Interviewer: The target is the excreted virulence factor EspC from Carbonactinospora thermoautotrophica: MGMSAGVGDGFHVQPDGLVKVGDELSGLSDQIEKVAEQARAAAEPVAGLGRGWAAVQAFQECAEAWGQHLRGAAERARAAGDRLKLTASKYAAADDLARMTFHRVLRDLGGQARW

The starting design is an 86-residue minibinder: SAEEILEELRDEFQDFYEELDEFLDELDEEEDEIKDDDDDDKDDKDKEEKEEKKKPIKKLKFYVKKFKEFFKKLIDAVDELIELVR

The predicted pose of the binder on its target:
């Protein structure tokens, strides 16, 4: 008998979608870092506007704290993207195992847990 | 989940964006105090002195508005990703 029936089940996992969102999160991390550098460069002229002026000091303190906060945000976005791409490769590996010899997979895993 | 992480990032960027707006409002109030306090000074020297006091405020407002634009771009990027994962 022909085997053609099993192709549709793999599409519920959608590993290509996870990779795409993972890549977009890495792109967001890059954009956050670019904004942090642009903001740092934009804040440099502010120091010359008035050393005793409280508003300048407040903005400079805010910009420095904000720069650190953005670096943390970029790290979180990149880590999330990396985890999604790792999840996608787990699904791709499971799909390859199902195509090779399924009794070997079943014996090895003792009944596949669903994802 | 990815959506929850994106919503947290969006909230953080939005909160800071609003803080920058409050700061701009405060700078607007400082600028307005210069305009309104000394209307009895009518020669060119007094007008020039008023404008010199306003220049740093206007420059600071310009850089704060630039910061806001950067955050708006980040918020827009996050919103686009939220739509992608829904």
């Amino acid at each position: 008998m022909g085997m053609s029936a099993g192709v549709g089940d793999g599409f519920h996992v959608q590993p290509d979608g996870l990779v795409k969102v993972g890549d977009e999160l890495s792109g967001l991390s890059d954009q956050i870092e670019k904004v942090a550098e642009q903001a740092r460069a934009a804040a440099e002229p502010v120091a010359g506007l008035g050393r005793g002026w409280a508003a300048v000091q407040a903005f400079q303190e805010c910009a420095e704290a904000w720069g650190q906060h953005l670096r943390g945000a970029a790290e979180r976005a990149r880590a999330a993207g990396d985890r999604l791409k790792l999840t996608a490769s787990k699904y791709a590996a499971a799909d390859d195992l199902a195509r090779m010899t399924f009794h070997r997979v079943l014996r090895d895993l003792g009944g596949q847990a669903r994802w | 989940s990815a959506e929850e992480i994106l919503e947290e990032l969006r909230d953080e960027f939005q909160d800071f964006y609003e803080e920058l707006d409050e700061f701009l409002d405060e700078l607007d109030e400082e600028e307005d105090e210069i305009k309104d306090d000394d209307d009895d000074d009518k020669d060119d020297k007094d007008k020039e002195e008023k404008e010199e006091k306003k220049k740093p405020i206007k420059k600071l407002k310009f850089y704060v508005k630039k910061f806001k634009e950067f955050f708006k771009k980040l918020i827009d990027a996050v919103d686009e990703l939220i739509e992608l994962v829904r």

Where do they meet?

Designer: Two binder helices lie along a mostly helical, largely hydrophobic face of the target, running from its Val21 and Leu28, past Trp66 and Phe59, to Trp53 in a loop. All structures and outcomes here are computed, with nothing measured.

Interviewer: Each candidate is compared with the best design so far, the reference. Choose one label for F16I: beneficial, detrimental, or neutral.

Designer: Detrimental, by prediction. The binder's Phe16, in helix 1, rests against the target's Cys62 and Trp66. With isoleucine, no reliable binding pose emerges. A shorter, branched side chain may fail to reach Trp66.

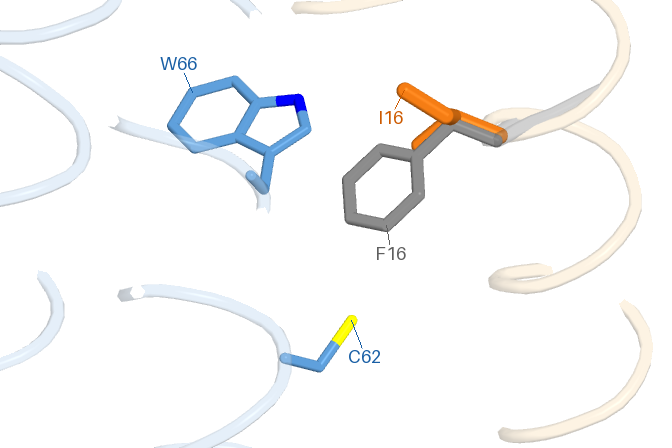
F16I laid onto the reference pose, with the old side chain gray, the new one orange, and target residues Cys62 and Trp66 blue. The close-ups each come from a single predicted structure, whose polar contacts are dashed; the text follows the consensus of the predictions, so the two can differ.

Interviewer: Does V85W improve binding, or is it a liability?

Designer: Neither; it's predicted to be neutral. At the end of helix 2, either side chain touches the target's Val21, though with tryptophan the binder's Leu84 loses that contact. Valine stays.

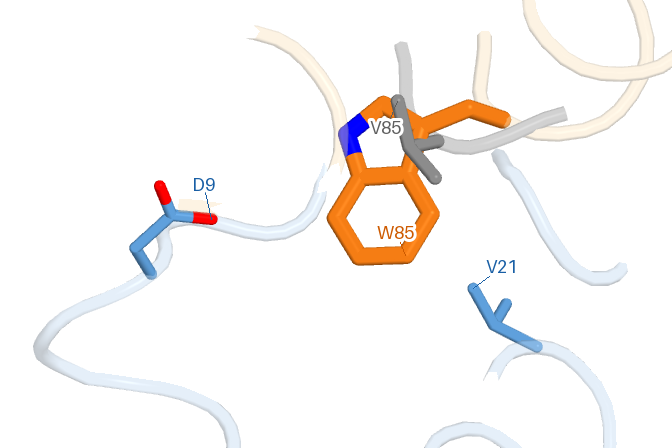
V85W with target residues Asp9 and Val21.

Interviewer: What is the expected binding outcome of V64L?

Designer: Probably diminished binding. The binder's Val64, in helix 2, sits against the target's Phe59, and the leucine variant cannot be placed with confidence. There may be no room for an extra carbon.

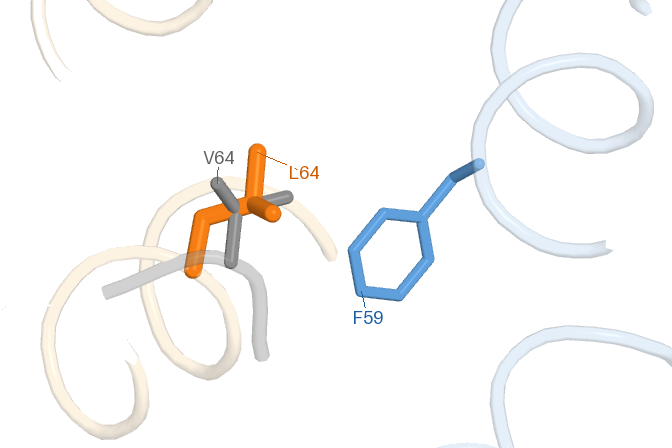
V64L laid onto the reference pose, beside target residue Phe59.

Interviewer: Weaker or stronger: the binder with F67S+F70G+L74F?

Designer: Far weaker, as modelled. Along helix 2, Phe67 meets the target's Ala39, Phe59, Ala63 and Trp66; Phe70 meets its Val35 and Gln38; and Leu74 its Gln31, Ile32 and Val35. The variant has no dependable pose. Removing two rings and adding one elsewhere plausibly disrupts the central packing, but no single substitution can be blamed.

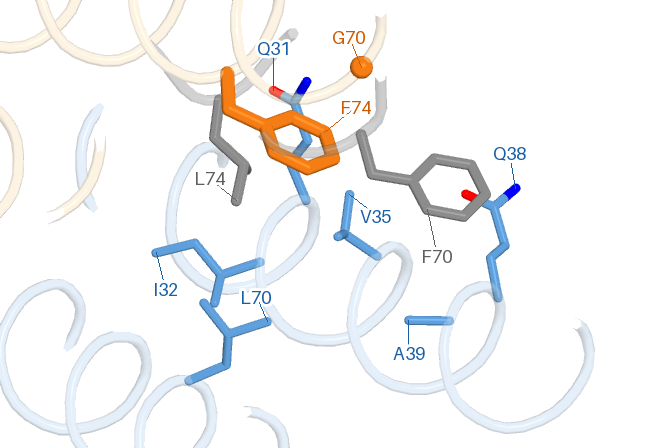
L74F and F70G laid onto the reference pose, near target residues Gln31, Ile32, Val35 and Gln38.

Interviewer: Is the F16R variant a weaker or stronger partner for the target?

Designer: Stronger, it appears from the prediction, and it becomes the reference. Arginine keeps phenylalanine's contact with the target's Trp66 and gives up Cys62, while the binder's Leu84 gains the target's Glu24. Like phenylalanine and unlike isoleucine, arginine ends in a flat group that could lie against tryptophan, and its positive charge may suit that ring.

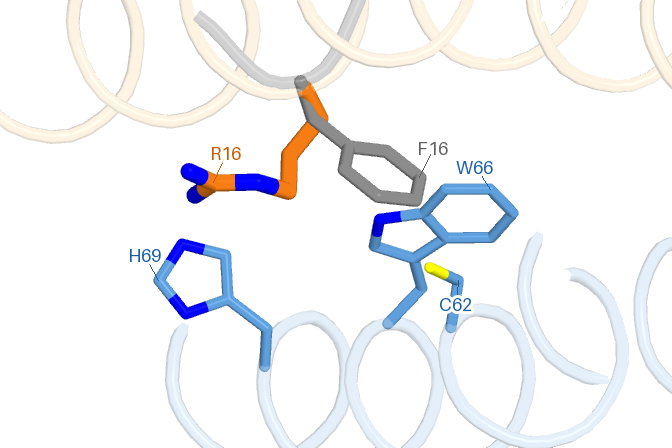
F16R with target residues Cys62, Trp66 and His69.

Interviewer: Is F70G alone beneficial, detrimental, or neutral?

Designer: Beneficial, as computed, and it is carried forward. The binder's Phe70 covers the target's Val35, Gln38 and Ala39, whereas glycine only grazes the first two. The binder's Glu19, Tyr63 and Phe67 gain the target's Trp66, Phe59 and Val35, respectively, while Ile5, Leu6 and Leu9 in helix 1 lose contacts. Removing the ring may let the middle of the binder settle closer.

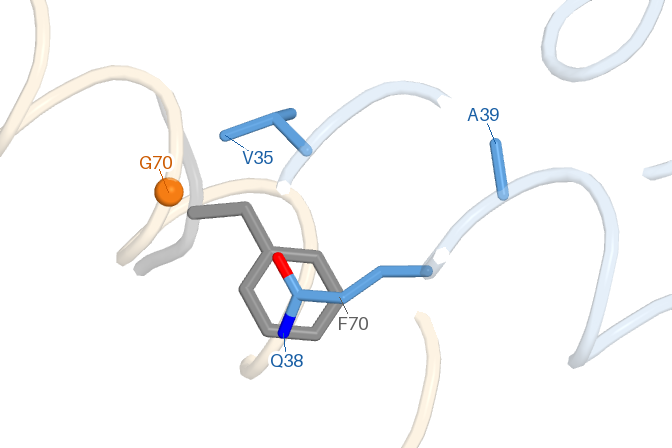
F70G with target residues Val35, Gln38 and Ala39.

Interviewer: Does F13I+L74V+L81M improve binding, or is it a liability?

Designer: It's a large predicted liability. In helix 1, position 13 loses its hold on the target's Ile32. In helix 2, position 74 keeps the target's Ile32 and Val35 but loses Gln31, and position 81 trades the target's Leu28 for Val21. The binder's Tyr63 and Phe67 also lose their new contacts. Packing seems to loosen, though each substitution's share is unknown.

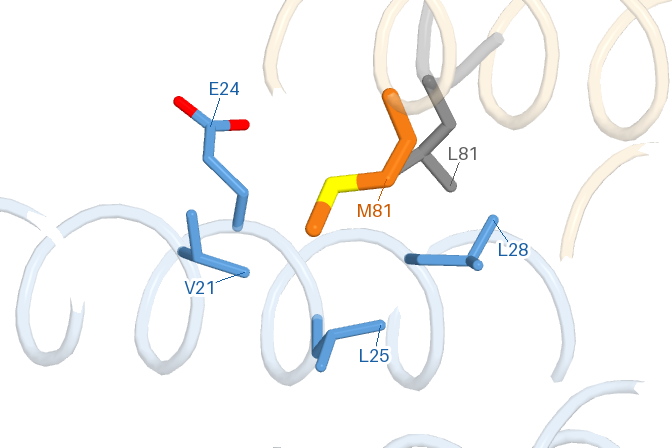
L81M with target residues Val21, Glu24, Leu25 and Leu28.

Interviewer: What is the expected outcome of F23Y?

Designer: Probably greatly diminished binding. The binder's Phe23, in helix 1, nestles against the target's Ala55 and Phe59, and tyrosine leaves the pose uncertain. Its hydroxyl may be buried without a hydrogen-bond partner.

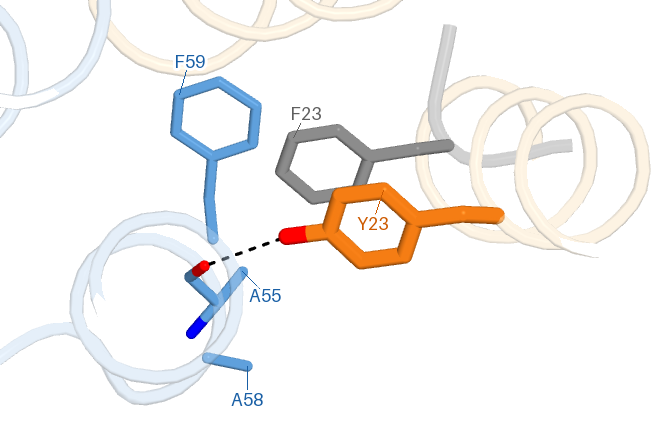
F23Y with target residues Ala55, Ala58 and Phe59.

Interviewer: Weaker or stronger with P56V?

Designer: Much weaker, by prediction. Either residue at this helix 2 position touches the target's Leu49 and Trp53, but the binder shifts. Its Glu30 and Leu60 lose the target's Trp53, and its Phe23 loses the target's Ala55. New contacts elsewhere, including a salt bridge, don't compensate. Proline's rigid backbone may help position this end of the binder.

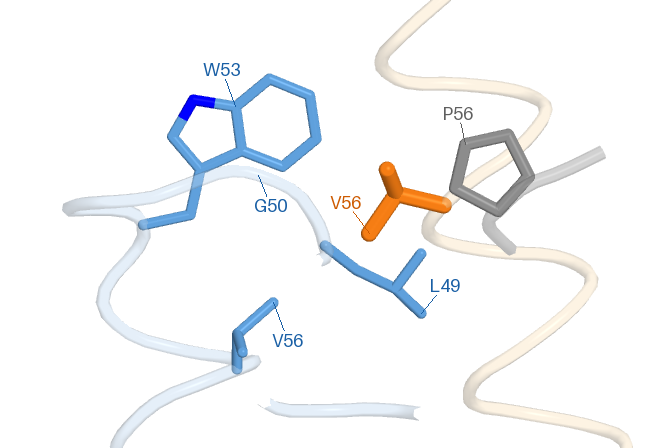
P56V with target residues Leu49, Gly50, Trp53 and Val56.

Interviewer: Is the A77T variant a weaker or stronger partner?

Designer: Apparently neither, as modelled, so alanine stays. In helix 2, Ala77 just brushes the target's Leu28 and Gln31; threonine presses against both and hydrogen-bonds to Gln31. Helix 1 gains contacts too, while the binder's Leu84 loses the target's Glu24. The contacts don't explain the lack of benefit.

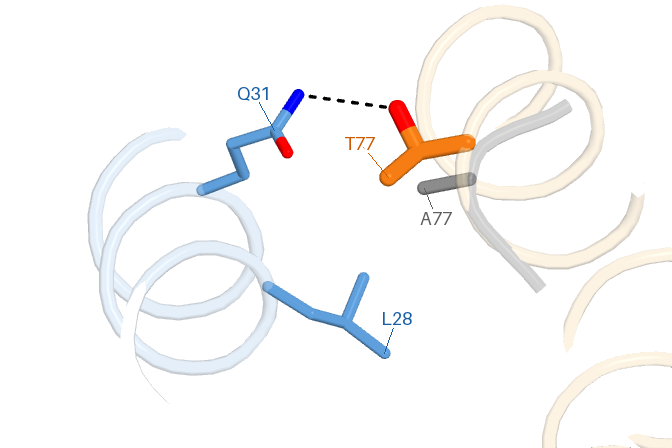
A77T with target residues Leu28 and Gln31.

Interviewer: Choose a label for L20M+F71A+K73R: beneficial, detrimental, or neutral.

Designer: Strongly detrimental, in the prediction. Leu20 in helix 1 leans on the target's Trp66, while methionine only skims its Phe59 and Cys62. In helix 2, position 71 keeps the target's Trp66 but loses Leu70, and position 73 hardly reaches the target's Gln31 either way. Thinner packing around Trp66 is a plausible cause, but these substitutions aren't separated.

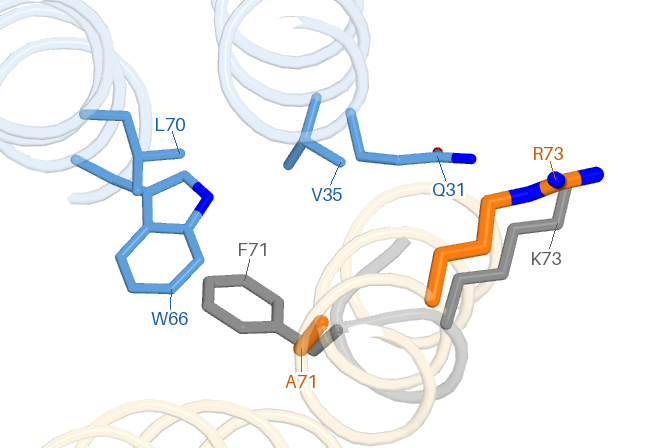
F71A and K73R with target residues Gln31, Val35, Trp66 and Leu70.

Interviewer: Does A2V+E3K+K66R improve binding, or is it a liability?

Designer: It improves predicted binding, and all three enter the reference. At the start of helix 1, Ala2 has no steady contact, but valine reaches the target's Leu25 and Leu84. Position 3 still has no steady partner, and position 66 in helix 2 still only grazes the target's Gln38. The binder's Leu9 regains the target's Ala73, and its Glu12 forms a salt bridge with the target's Arg76. Valine may anchor the helix end, though the credit belongs to the set.

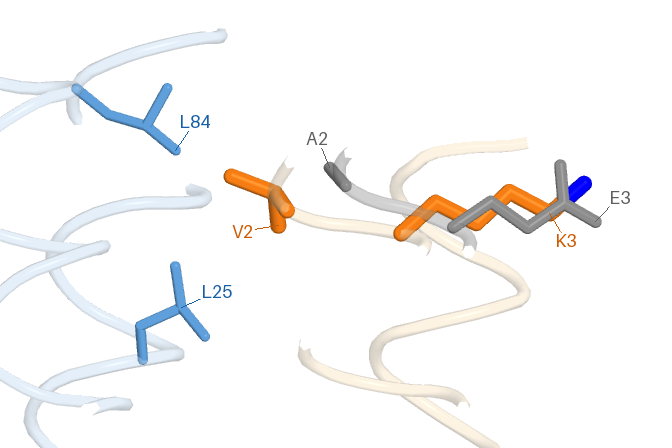
A2V and E3K with target residues Leu25 and Leu84.

Interviewer: What binding outcome is expected of Y63H?

Designer: Probably diminished binding. Tyr63 in helix 2 spans the target's Ala42, Pro45, Val46 and Phe59; histidine retains only Pro45 and Val46. The smaller, more polar ring seems to cover this hydrophobic patch less well.

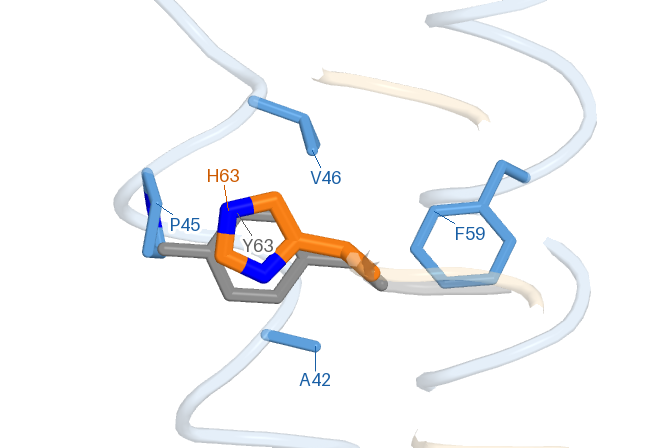
Y63H with target residues Ala42, Pro45, Val46 and Phe59.

Interviewer: Weaker or stronger: the binder with Y63V?

Designer: Far weaker, as computed. Valine keeps tyrosine's target partners except Pro45, but the pose moves, and the binder's Glu19 and Phe71 lose the target's Trp66. A short side chain may reach this patch only at a cost elsewhere.

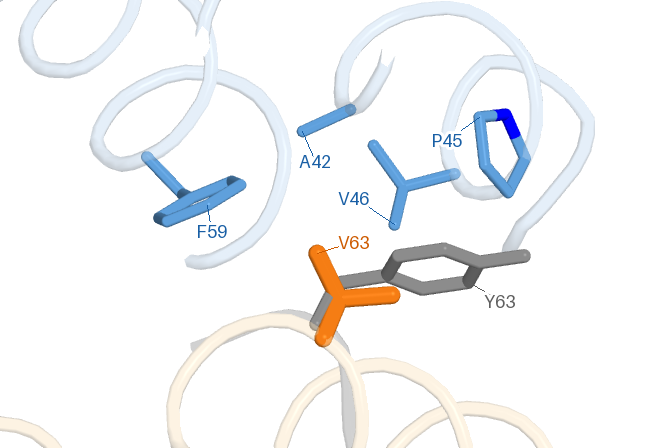
Y63V with target residues Ala42, Pro45, Val46 and Phe59.

Interviewer: Is the L9F+I57N+Y63F variant a weaker or stronger partner?

Designer: Much weaker, the prediction suggests. In the reference, Leu9 in helix 1 touches the target's Ala73, Ile57 in helix 2 touches its Trp53, and Tyr63 covers the patch just described. The variant finds no convincing pose. Crowding at position 9, polarity at 57 or the missing hydroxyl at 63 could each contribute.

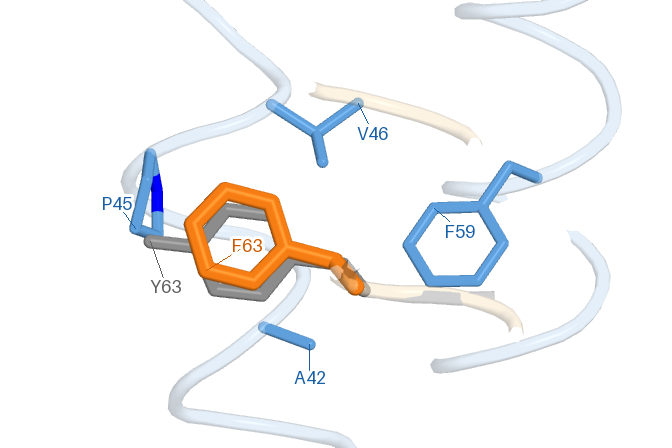
Y63F with target residues Ala42, Pro45, Val46 and Phe59.

Interviewer: Beneficial, detrimental, or neutral: E12L?

Designer: Neutral, by prediction, so glutamate stays. Glu12 in helix 1 pairs with the target's Arg76; leucine makes no lasting contact, and the binder's Tyr63 loses the target's Phe59. The salt bridge seems to add little, perhaps because water competes for both charges.

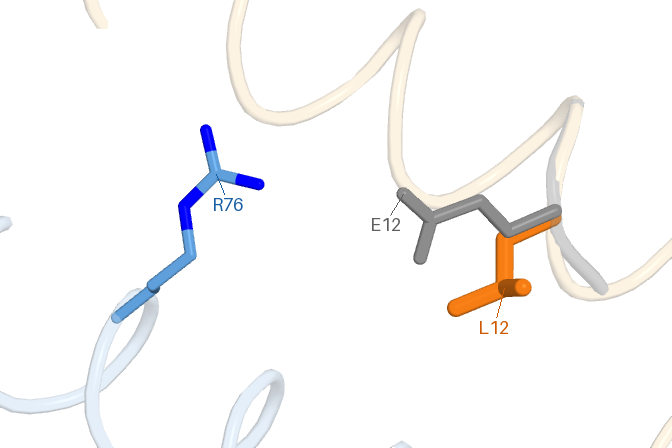
E12L with target residue Arg76.

Interviewer: Does K59A+L60V+G70Y improve binding, or is it a liability?

Designer: It's a severe liability, as modelled. In helix 2, Lys59 lies against the target's Leu49; Leu60 sits among its Val46, Trp53, Ala55, Val56 and Phe59; and Gly70 scarcely meets its Val35. The variant has no trustworthy pose. Shortening the leucine may leave a cavity, and a ring at position 70 may undo glycine's benefit, but neither effect is isolated.

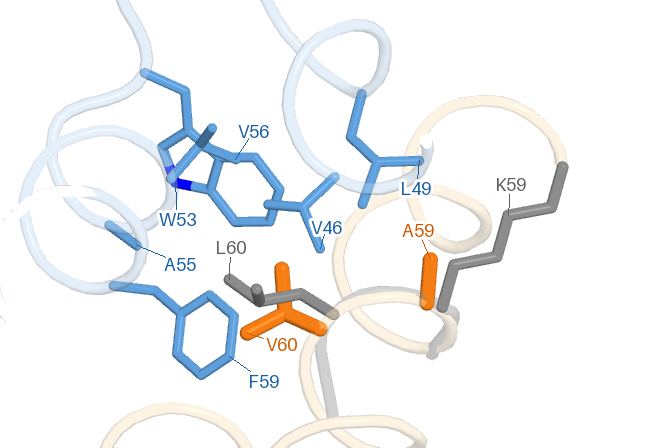
L60V and K59A laid onto the reference pose, with target residues Val46, Leu49, Trp53, Ala55, Val56 and Phe59.

Interviewer: Which design is best overall?

Designer: The one carrying A2V+E3K+F16R+K66R+F70G. It is predicted to bind far better than the start, with a confidently modelled interface: SVKEILEELRDEFQDRYEELDEFLDELDEEEDEIKDDDDDDKDDKDKEEKEEKKKPIKKLKFYVKRFKEGFKKLIDAVDELIELVR

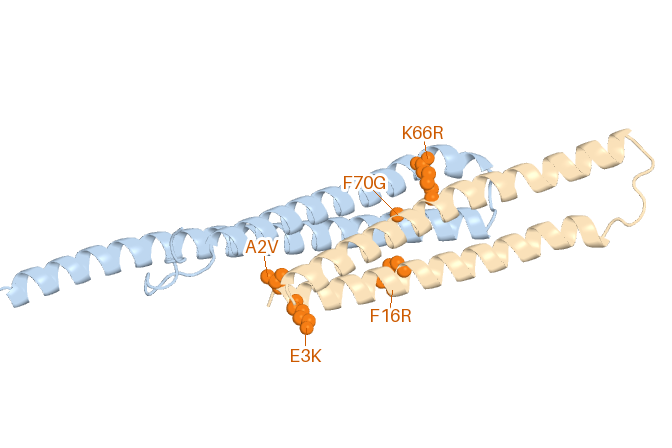
The final complex, with the target pale blue, the binder pale orange, and side chains that differ from the start as orange spheres.

Interviewer: What does this target want from a binder?

Designer: The predictions favor closely fitted hydrophobic packing around the target's Trp53, Phe59 and Trp66. On the binder, single substitutions support arginine at 16, phenylalanine at 23, proline at 56, tyrosine's large ring at 63, compact valine at 64, and glycine over phenylalanine at 70.

Grouped substitutions suggest, less directly, valine at binder position 2 and keeping the binder's Phe13, Leu20, Ile57, Leu60, Phe67, Phe71, Leu74 and Leu81. The salt bridge from position 12, a hydrogen bond from 77 and extra bulk at 85 make little predicted difference. The predictions argue against isoleucine at 16, a hydroxyl on the ring at 23, valine at 56, a longer side chain at 64 and a smaller one at 63.